# Side-chain requirements of a minibinder for a Bradyrhizobium transporter

A glutamate on one of the target's strands stood out in the modelled site, where it formed salt bridges with arginines from the binder's second helix. The target was a transporter from Bradyrhizobium, possibly a single domain of it, and the binder was a 66-residue minibinder. Every structure and binding outcome here is a computational prediction, not a measured result.

Target sequence: MTWTSFVAPIARLRDLVRSGLPATTAGLTIGLLALSPSARADDPASPDPGAPDKSGYTLLNPTPDDQMRKFTPDRPAKGFSVRTIDAGHFELEMDTFNYTYSKYLGVTTHSFQTLDPTFKIGVTNWADVEVQFNGLQASRSFDALSGAGTESGAGFGDILLRTKINLIGNDGGPVGFAIIPYVKLPSSAPVISNGVVEGGLIAPLALRLPQDYLVTLMTEVDALKDSANHREANFVNLIGVSHPLPGIEGANATVELFSAVGSDRAAPPIYTFDLGMNFRIDKHTILDVGLNLGLNNAAPKVQIYTGISARF

Starting binder: MTDRQQNRQFLRQLRAIVREEQQRMFDPRQQRRHLRRMVRRGRRLYRRYRNNPDARRSYRRFLREL

A model of the two together, with the target as the first chain:
């Protein structure tokens, strides 16, 4: 099977993303949607009369199990959930299997990853702390000009530290919004790591629409730096739509358009079309599968993964 | 070393950079970090070969495929 057999619909999506949604325009669109009169007028914030006051729960005074919010992992989407893990509780998200297919300049690479947990712990009712480990990786590459399969590599990636701060809709409602400052530490070997500290700010917005549609809009600004101290601002924008799968209890599907565009014009953007499904096993456990399709030459051609999210 | 021999060395090293950065693109949210690193490492490598006309043609092809 060749990459080109699946590219025609993806190329149409790429043209739509490139032509109509520059990073600045997408950021303004997200802001305008958040201020939409329809979102404000249709659902005045009315507290549930039976809703408990959760504001006093902390890391050392955990949320009782019967008051925990809906478990909403970030996986399998690239977009982040606006909901924090409950105070004093712990979450794990990771790939059970992750496969990436890339091709450039006659080099074809098949990459595999597992054991890449993200741990989260609730510090307050409205904030959590998150650590992502980029786990055990193995790769195999083929260089068309040499005519033989070439080296496999194995190693671990960098560590990311994040704080998620929910500003709106942590326990439901028509609108959710969070901010997520993060840093990336150059904790892996220099060959794998870019050798520098990087960081950024992520801002997901969730719109809960009639008939169980969930729209996610996310913008992200990254401060990137290479080992020669060349800086770049990188902008991520995405839109995702999620809906329960009819006829399958606990199943949900997501489609997503993702863009990453930076100020360093020597490096092209990455655009992808993403598909995901997740399956609630119980109140605290969700399995998932994801597929990302590259929309431009610079993007990896295909990424497919399965994973698990668990809350304690 | 002839221009052809130098260009073969350049391409071998450039493809090694491509391979190394492709092998690190497993995090779906951070792939552009490695793409940028690929481009900048490739440019730094090219500076050592830019007086070679064959290497200039090879490097223009590399940029065009991105």
């Amino acid at each position: 099977m060749t990459w080109t057999s699946f590219v025609a619909p993806i190329a149409r999506l790429r043209d739509l993303v490139r032509s109509g949604l520059p990073a600045t325009t997408a950021g303004l669109t997200i802001g305008l949607l958040a201020l939409s009169p329809s979102a404000r007028a249709d659902d005045p914030a009315s507290p549930d009369p039976g809703a408990p006051d959760k504001s006093g729960y902390t890391l050392l005074n955990p949320t009782p199990d019967d008051q925990m919010r809906k478990f909403t992992p970030d996986r399998p989407a690239k977009g982040f959930s606006v909901r924090t893990i409950d105070a004093g509780h712990f979450e794990l998200e990771m790939d059970t299997f992750n496969y990436t297919y890339s091709k450039y300049l006659g080099v074809t690479t098949h990459s595999f990853q597992t054991l890449d947990p993200t741990f989260k712990i609730g510090v307050t009712n409205w904030a959590d702390v998150e650590v992502q480990f980029n786990g055990l990786q193995a790769s195999r590459s083929f260089d068309a000009l040499s005519g033989a399969g070439t080296e496999s590599g194995a190693g671990f990636g960098d560590i990311l530290l994040r704080t998620k701060i929910n500003l709106i809709g942590n326990d439901g409602g028509p609108v959710g919004f969070a901010i997520i400052p993060y840093v990336k530490l150059p904790s892996s070997a220099p060959v794998i790591s870019n050798g520098v500290v990087e960081g950024g700010l992520i801002a997901p917005l969730a719109l809960r629409l009639p008939q169980d549609y969930l729209v996610t809009l996310m913008t992200e600004v990254d401060a990137l730096k290479d080992s020669a101290n060349h800086r770049e601002a990188n902008f991520v924008n995405l839109i995702g739509v999620s809906h329960p799968l009819p006829g399958i209890e606990g199943a949900n599907a997501t489609v997503e358009l993702f863009s990453a565009v930076g100020s360093d014009r020597a490096a092209p953007p990455i655009y992808t079309f993403d598909l995901g499904m997740n399956f609630r096993i119980d109140k605290h456990t969700i399995l998932d599968v994801g597929l990302n399709l590259g929309l431009n030459n610079a993007a990896p051609k295909v990424q497919i993964y399965t994973g698990i999210s668990a809350r304690f | 070393m002839t221009d052809r021999q130098q260009n073969r060395q350049f391409l071998r090293q450039l493809r090694a950079i491509v391979r190394e950065e492709q092998q690190r693109m497993f995090d779906p949210r951070q792939q552009r970090r490695h793409l940028r690193r690929m481009v900048r490492r490739g440019r730094r490598l090219y500076r050592r070969y830019r007086n070679n006309p064959d290497a200039r043609r090879s490097y223009r092809r590399f940029l065009r495929e991105l």

That glutamate was target E232. Binder helix 2 lay beside it, helix 1 ran along the target from L105 to S141, and the loop between these helices reached target K78 and Q303. Each trial made one edit to the reference, meaning the best design up to that point.

## Helix 2 and the preceding loop

The first trial, R36N in helix 2, was disfavored by the calculation. The arginine had formed salt bridges with target E232 and D264 and a hydrogen bond to the backbone of target H230. Asparagine, short and neutral, only grazed the surface. Binder R40 gained a salt bridge to E232, but this apparently did not compensate.

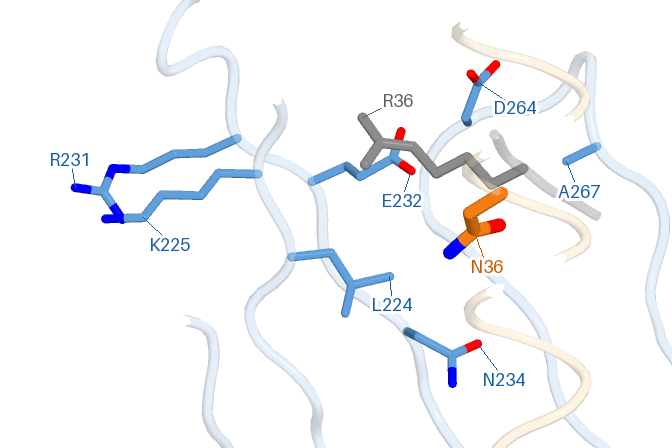
R36N near target E232, D264 and A267, with the old side chain in gray, the new one in orange and target residues in blue. Here and below, any dashes link polar atoms that lie close in one sampled model; the description keeps to bonds found in a majority of the models.

R33F, also in helix 2, was predicted to impair binding. Phenylalanine still touched target Y182 and L224, but it could make neither the arginine's hydrogen bond to Y182 nor its salt bridge with target E198. Nonpolar contact alone seemed a poor substitute.

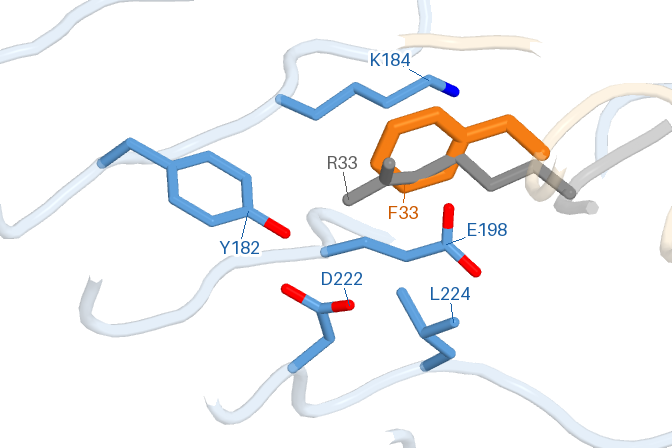
R33F with target Y182, K184, E198 and L224.

In the loop, Q30I was predicted to be harmful. Glutamine had rested against target L160, whereas isoleucine made no lasting contact. Although hydrophobic, the branched side chain may have lacked the reach or flexibility to meet that leucine.

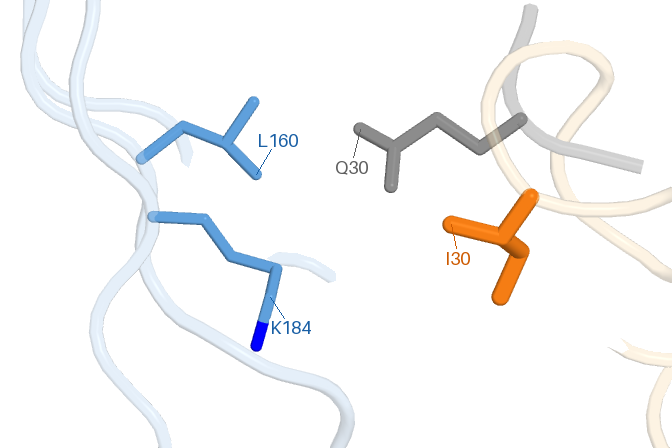
Q30I with target L160 and K184.

With the loop edit F26P, the design was less likely to bind, by the model. Proline preserved the backbone hydrogen bond to target Q303 and the contacts with target Q113 and Q137, but lost the one with N134. Binder M25 also lost touch with target P300, suggesting that proline disturbed the loop as well as covering less surface.

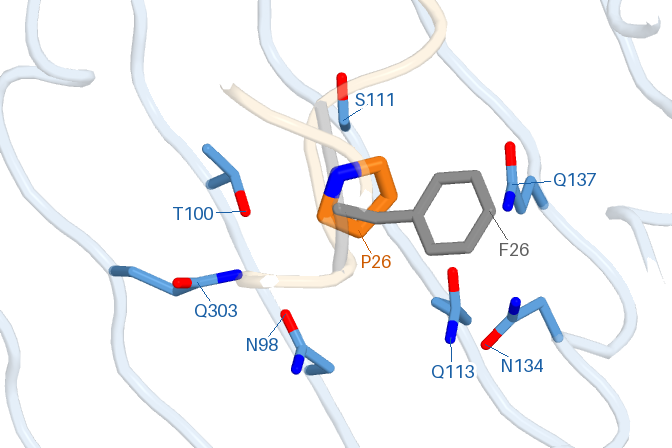
F26P with target Q113, N134, Q137 and Q303.

## Helix 2 around target E232 and A260

R32A was predicted to be damaging. The arginine had lain along target A260, V261, G262 and I270, formed a salt bridge with E232, and hydrogen-bonded to N234 and the backbone of D264, A267 and P268. Alanine touched only A260, probably leaving this pocket largely empty.

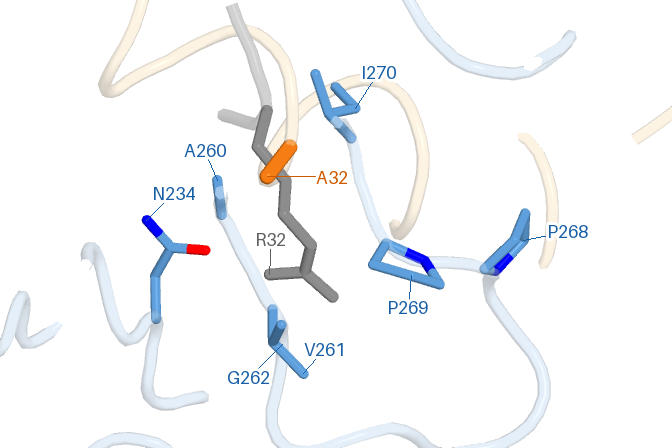
R32A with target N234, A260, G262 and I270.

The calculation also disfavored R36I. Isoleucine stayed against target E232 but gave up the arginine's salt bridges and hydrogen bond. Binder R40 again paired with E232, yet a purely nonpolar side chain appeared ill suited to this acidic patch.

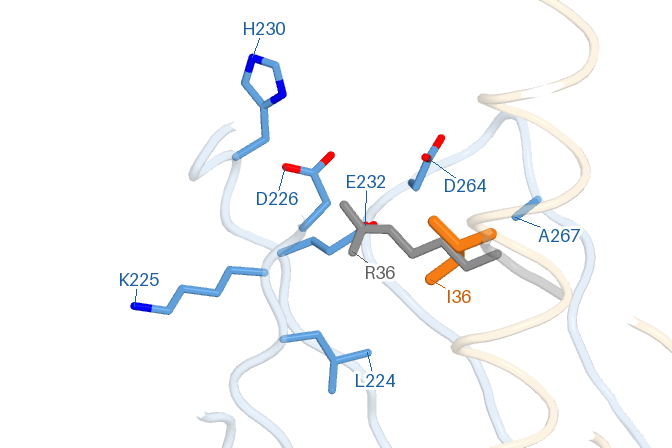
R36I with target H230, E232 and D264.

R32L was predicted to impair binding. Leucine occupied more of the pocket than alanine had, touching target N234, A260, V261 and I270, but it made none of the arginine's polar bonds. A medium-sized hydrophobe therefore seemed insufficient.

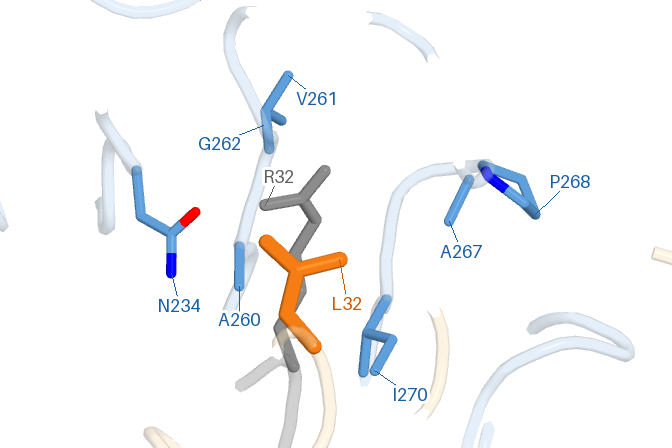
R32L with target N234, A260, V261 and I270.

R36H was predicted to be advantageous, and it became the reference. Histidine gave up the salt bridges but hydrogen-bonded to target E232 and lay against D264. Unlike asparagine and isoleucine, it kept a polar bond to the acidic patch, which may have mattered more than a full positive charge. Its advantage over arginine was harder to explain, although new hydrogen bonds appeared from binder Q22, Q23 and F26 to target V107, S139 and N98, respectively.

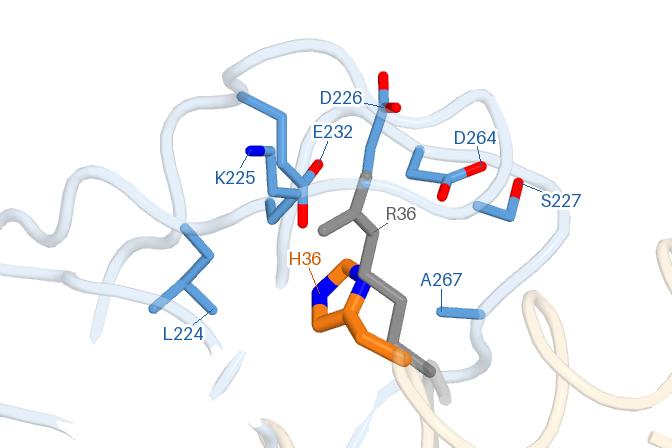
R36H with target L224, E232 and D264.

## The junction of helices 1 and 2

R24G, at the end of helix 1, made the H36 reference less likely to bind, by the model. The arginine had hydrogen-bonded to the backbone of target P190 and V191 and touched I192, whereas glycine made no persistent contact. Its flexibility may also have loosened the adjacent loop, where binder F26 lost its bond to target N98.

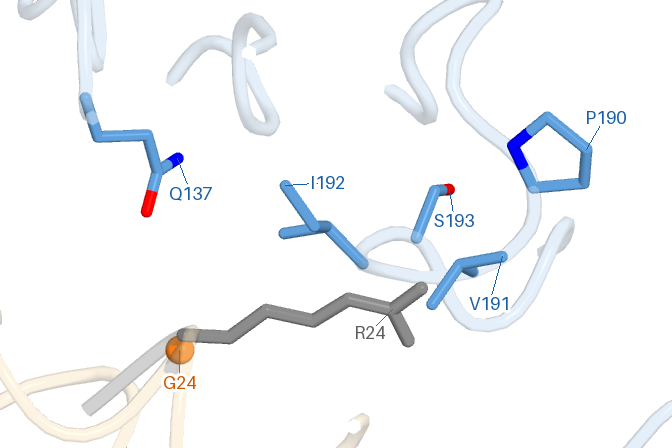
R24G with target P190, V191 and I192.

Q31E, at the start of helix 2, was predicted to be severely damaging. Glutamate remained against target P300 but lost the hydrogen bond to target Q303. The side chains are nearly the same shape, so the likely cause was the exchange of an amide, which can donate a hydrogen bond, for a charged carboxylate, which normally cannot.

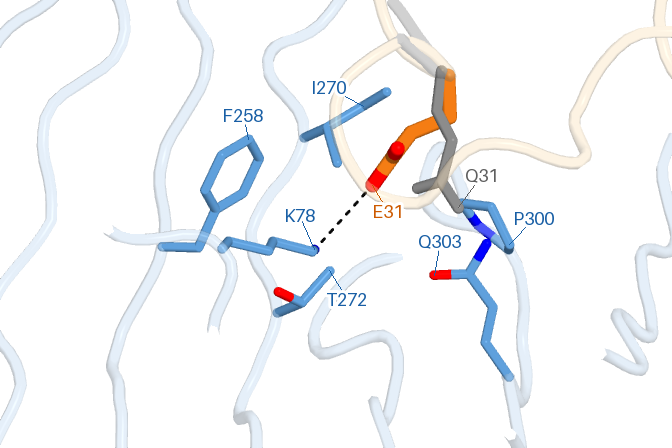
Q31E with target K78, P300 and Q303.

The loop edit P28Q was disfavored by the calculation. Glutamine retained the contacts with target K78 and Y305 but not the one with Q303. Proline's compact ring may have fitted better while also holding the loop in shape.

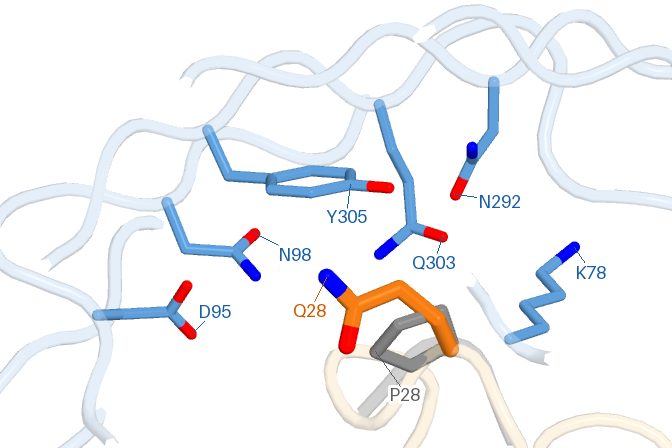
P28Q with target K78, Q303 and Y305.

Q30D was predicted to impair binding greatly. Like isoleucine, aspartate failed to keep the contact with target L160, and binder Q22 and F26 lost their bonds to target V107 and N98. Both replacements were shorter than glutamine. The heavier penalty here may have reflected a negative charge near a nonpolar surface, although the contacts alone did not account for its size.

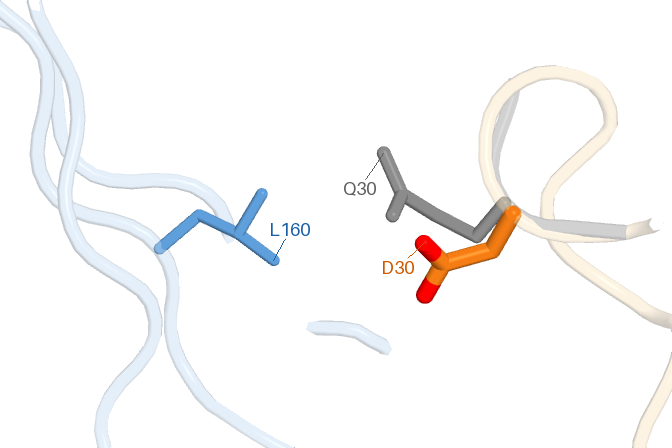
Q30D with target L160.

## The C terminus and the helix 2 pocket

At the binder's C terminus, L66V was predicted to be harmful. Valine touched target Y104 and P268 and kept the backbone hydrogen bond to Y104, just as leucine had. Binder Q22 lost its bond to target V107, but the local contacts did not explain the result.

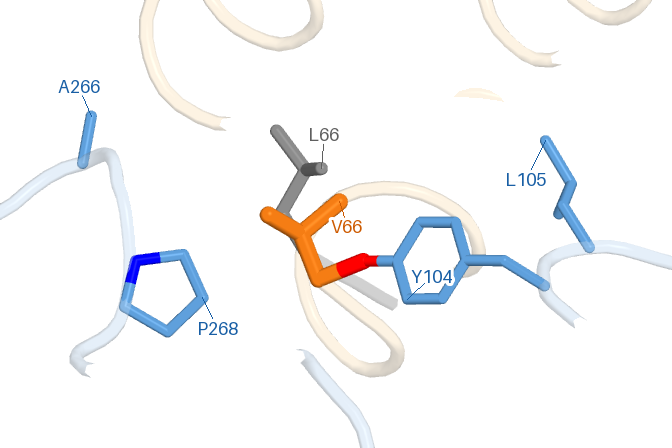
L66V with target Y104, L105 and P268.

R32Y was predicted to improve binding and was carried forward alongside H36. Tyrosine gave up the salt bridge with target E232, but lay against target L224, N234, A260, G262 and I270 and hydrogen-bonded to the G262 backbone. Taken with the alanine and leucine trials, which used the earlier reference, this suggested that the pocket suited a large side chain with a polar tip, charged or not.

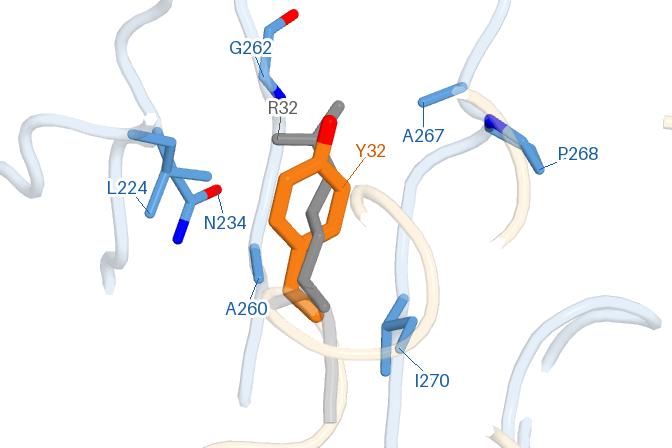
R32Y with target L224, N234, A260, G262 and I270.

## The resulting interface

The best design combined R32Y + R36H. The calculation strongly favored it over the starting binder and modelled its interface with confidence. In this complex, binder H36 rested against target L224 and E232, though without its earlier hydrogen bond, while binder R40 and R43 formed salt bridges with target E198 and D264, respectively.

Final binder: MTDRQQNRQFLRQLRAIVREEQQRMFDPRQQYRHLHRMVRRGRRLYRRYRNNPDARRSYRRFLREL

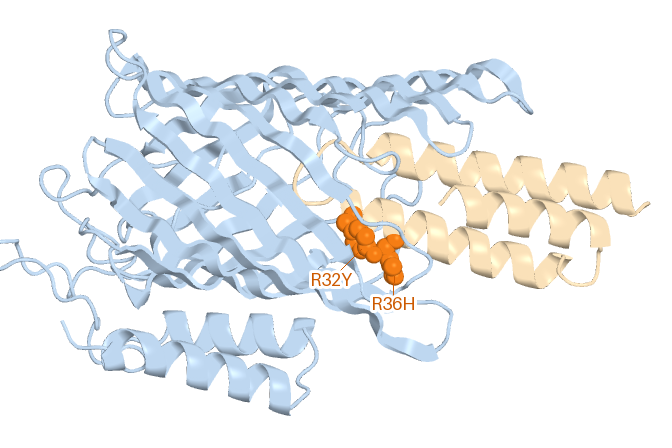
The whole final complex, with the target in pale blue, the binder in pale orange and the side chains that differ from the start as orange spheres.

On binder helix 2, the predictions favored a large, polar-tipped residue at position 32, with tyrosine the best of those tried in the pocket around target A260 and I270. They favored histidine at 36 beside target E232, arginine at 33 for target E198 and Y182, and a neutral amide at 31 for target Q303.

In and near the loop, they favored retaining binder R24 for the target backbone at V191, aromatic F26 against target Q113 and Q137, rigid P28 beside target Y305, and the long, uncharged Q30 against target L160. Leucine was preferred to valine at the C terminus.

The edits most to be avoided, by the model, were acidic residues at binder positions 30 and 31. Smaller penalties followed shortening the side chain at 24, putting proline at 26, or using a purely nonpolar residue at 30, 32, 33 or 36.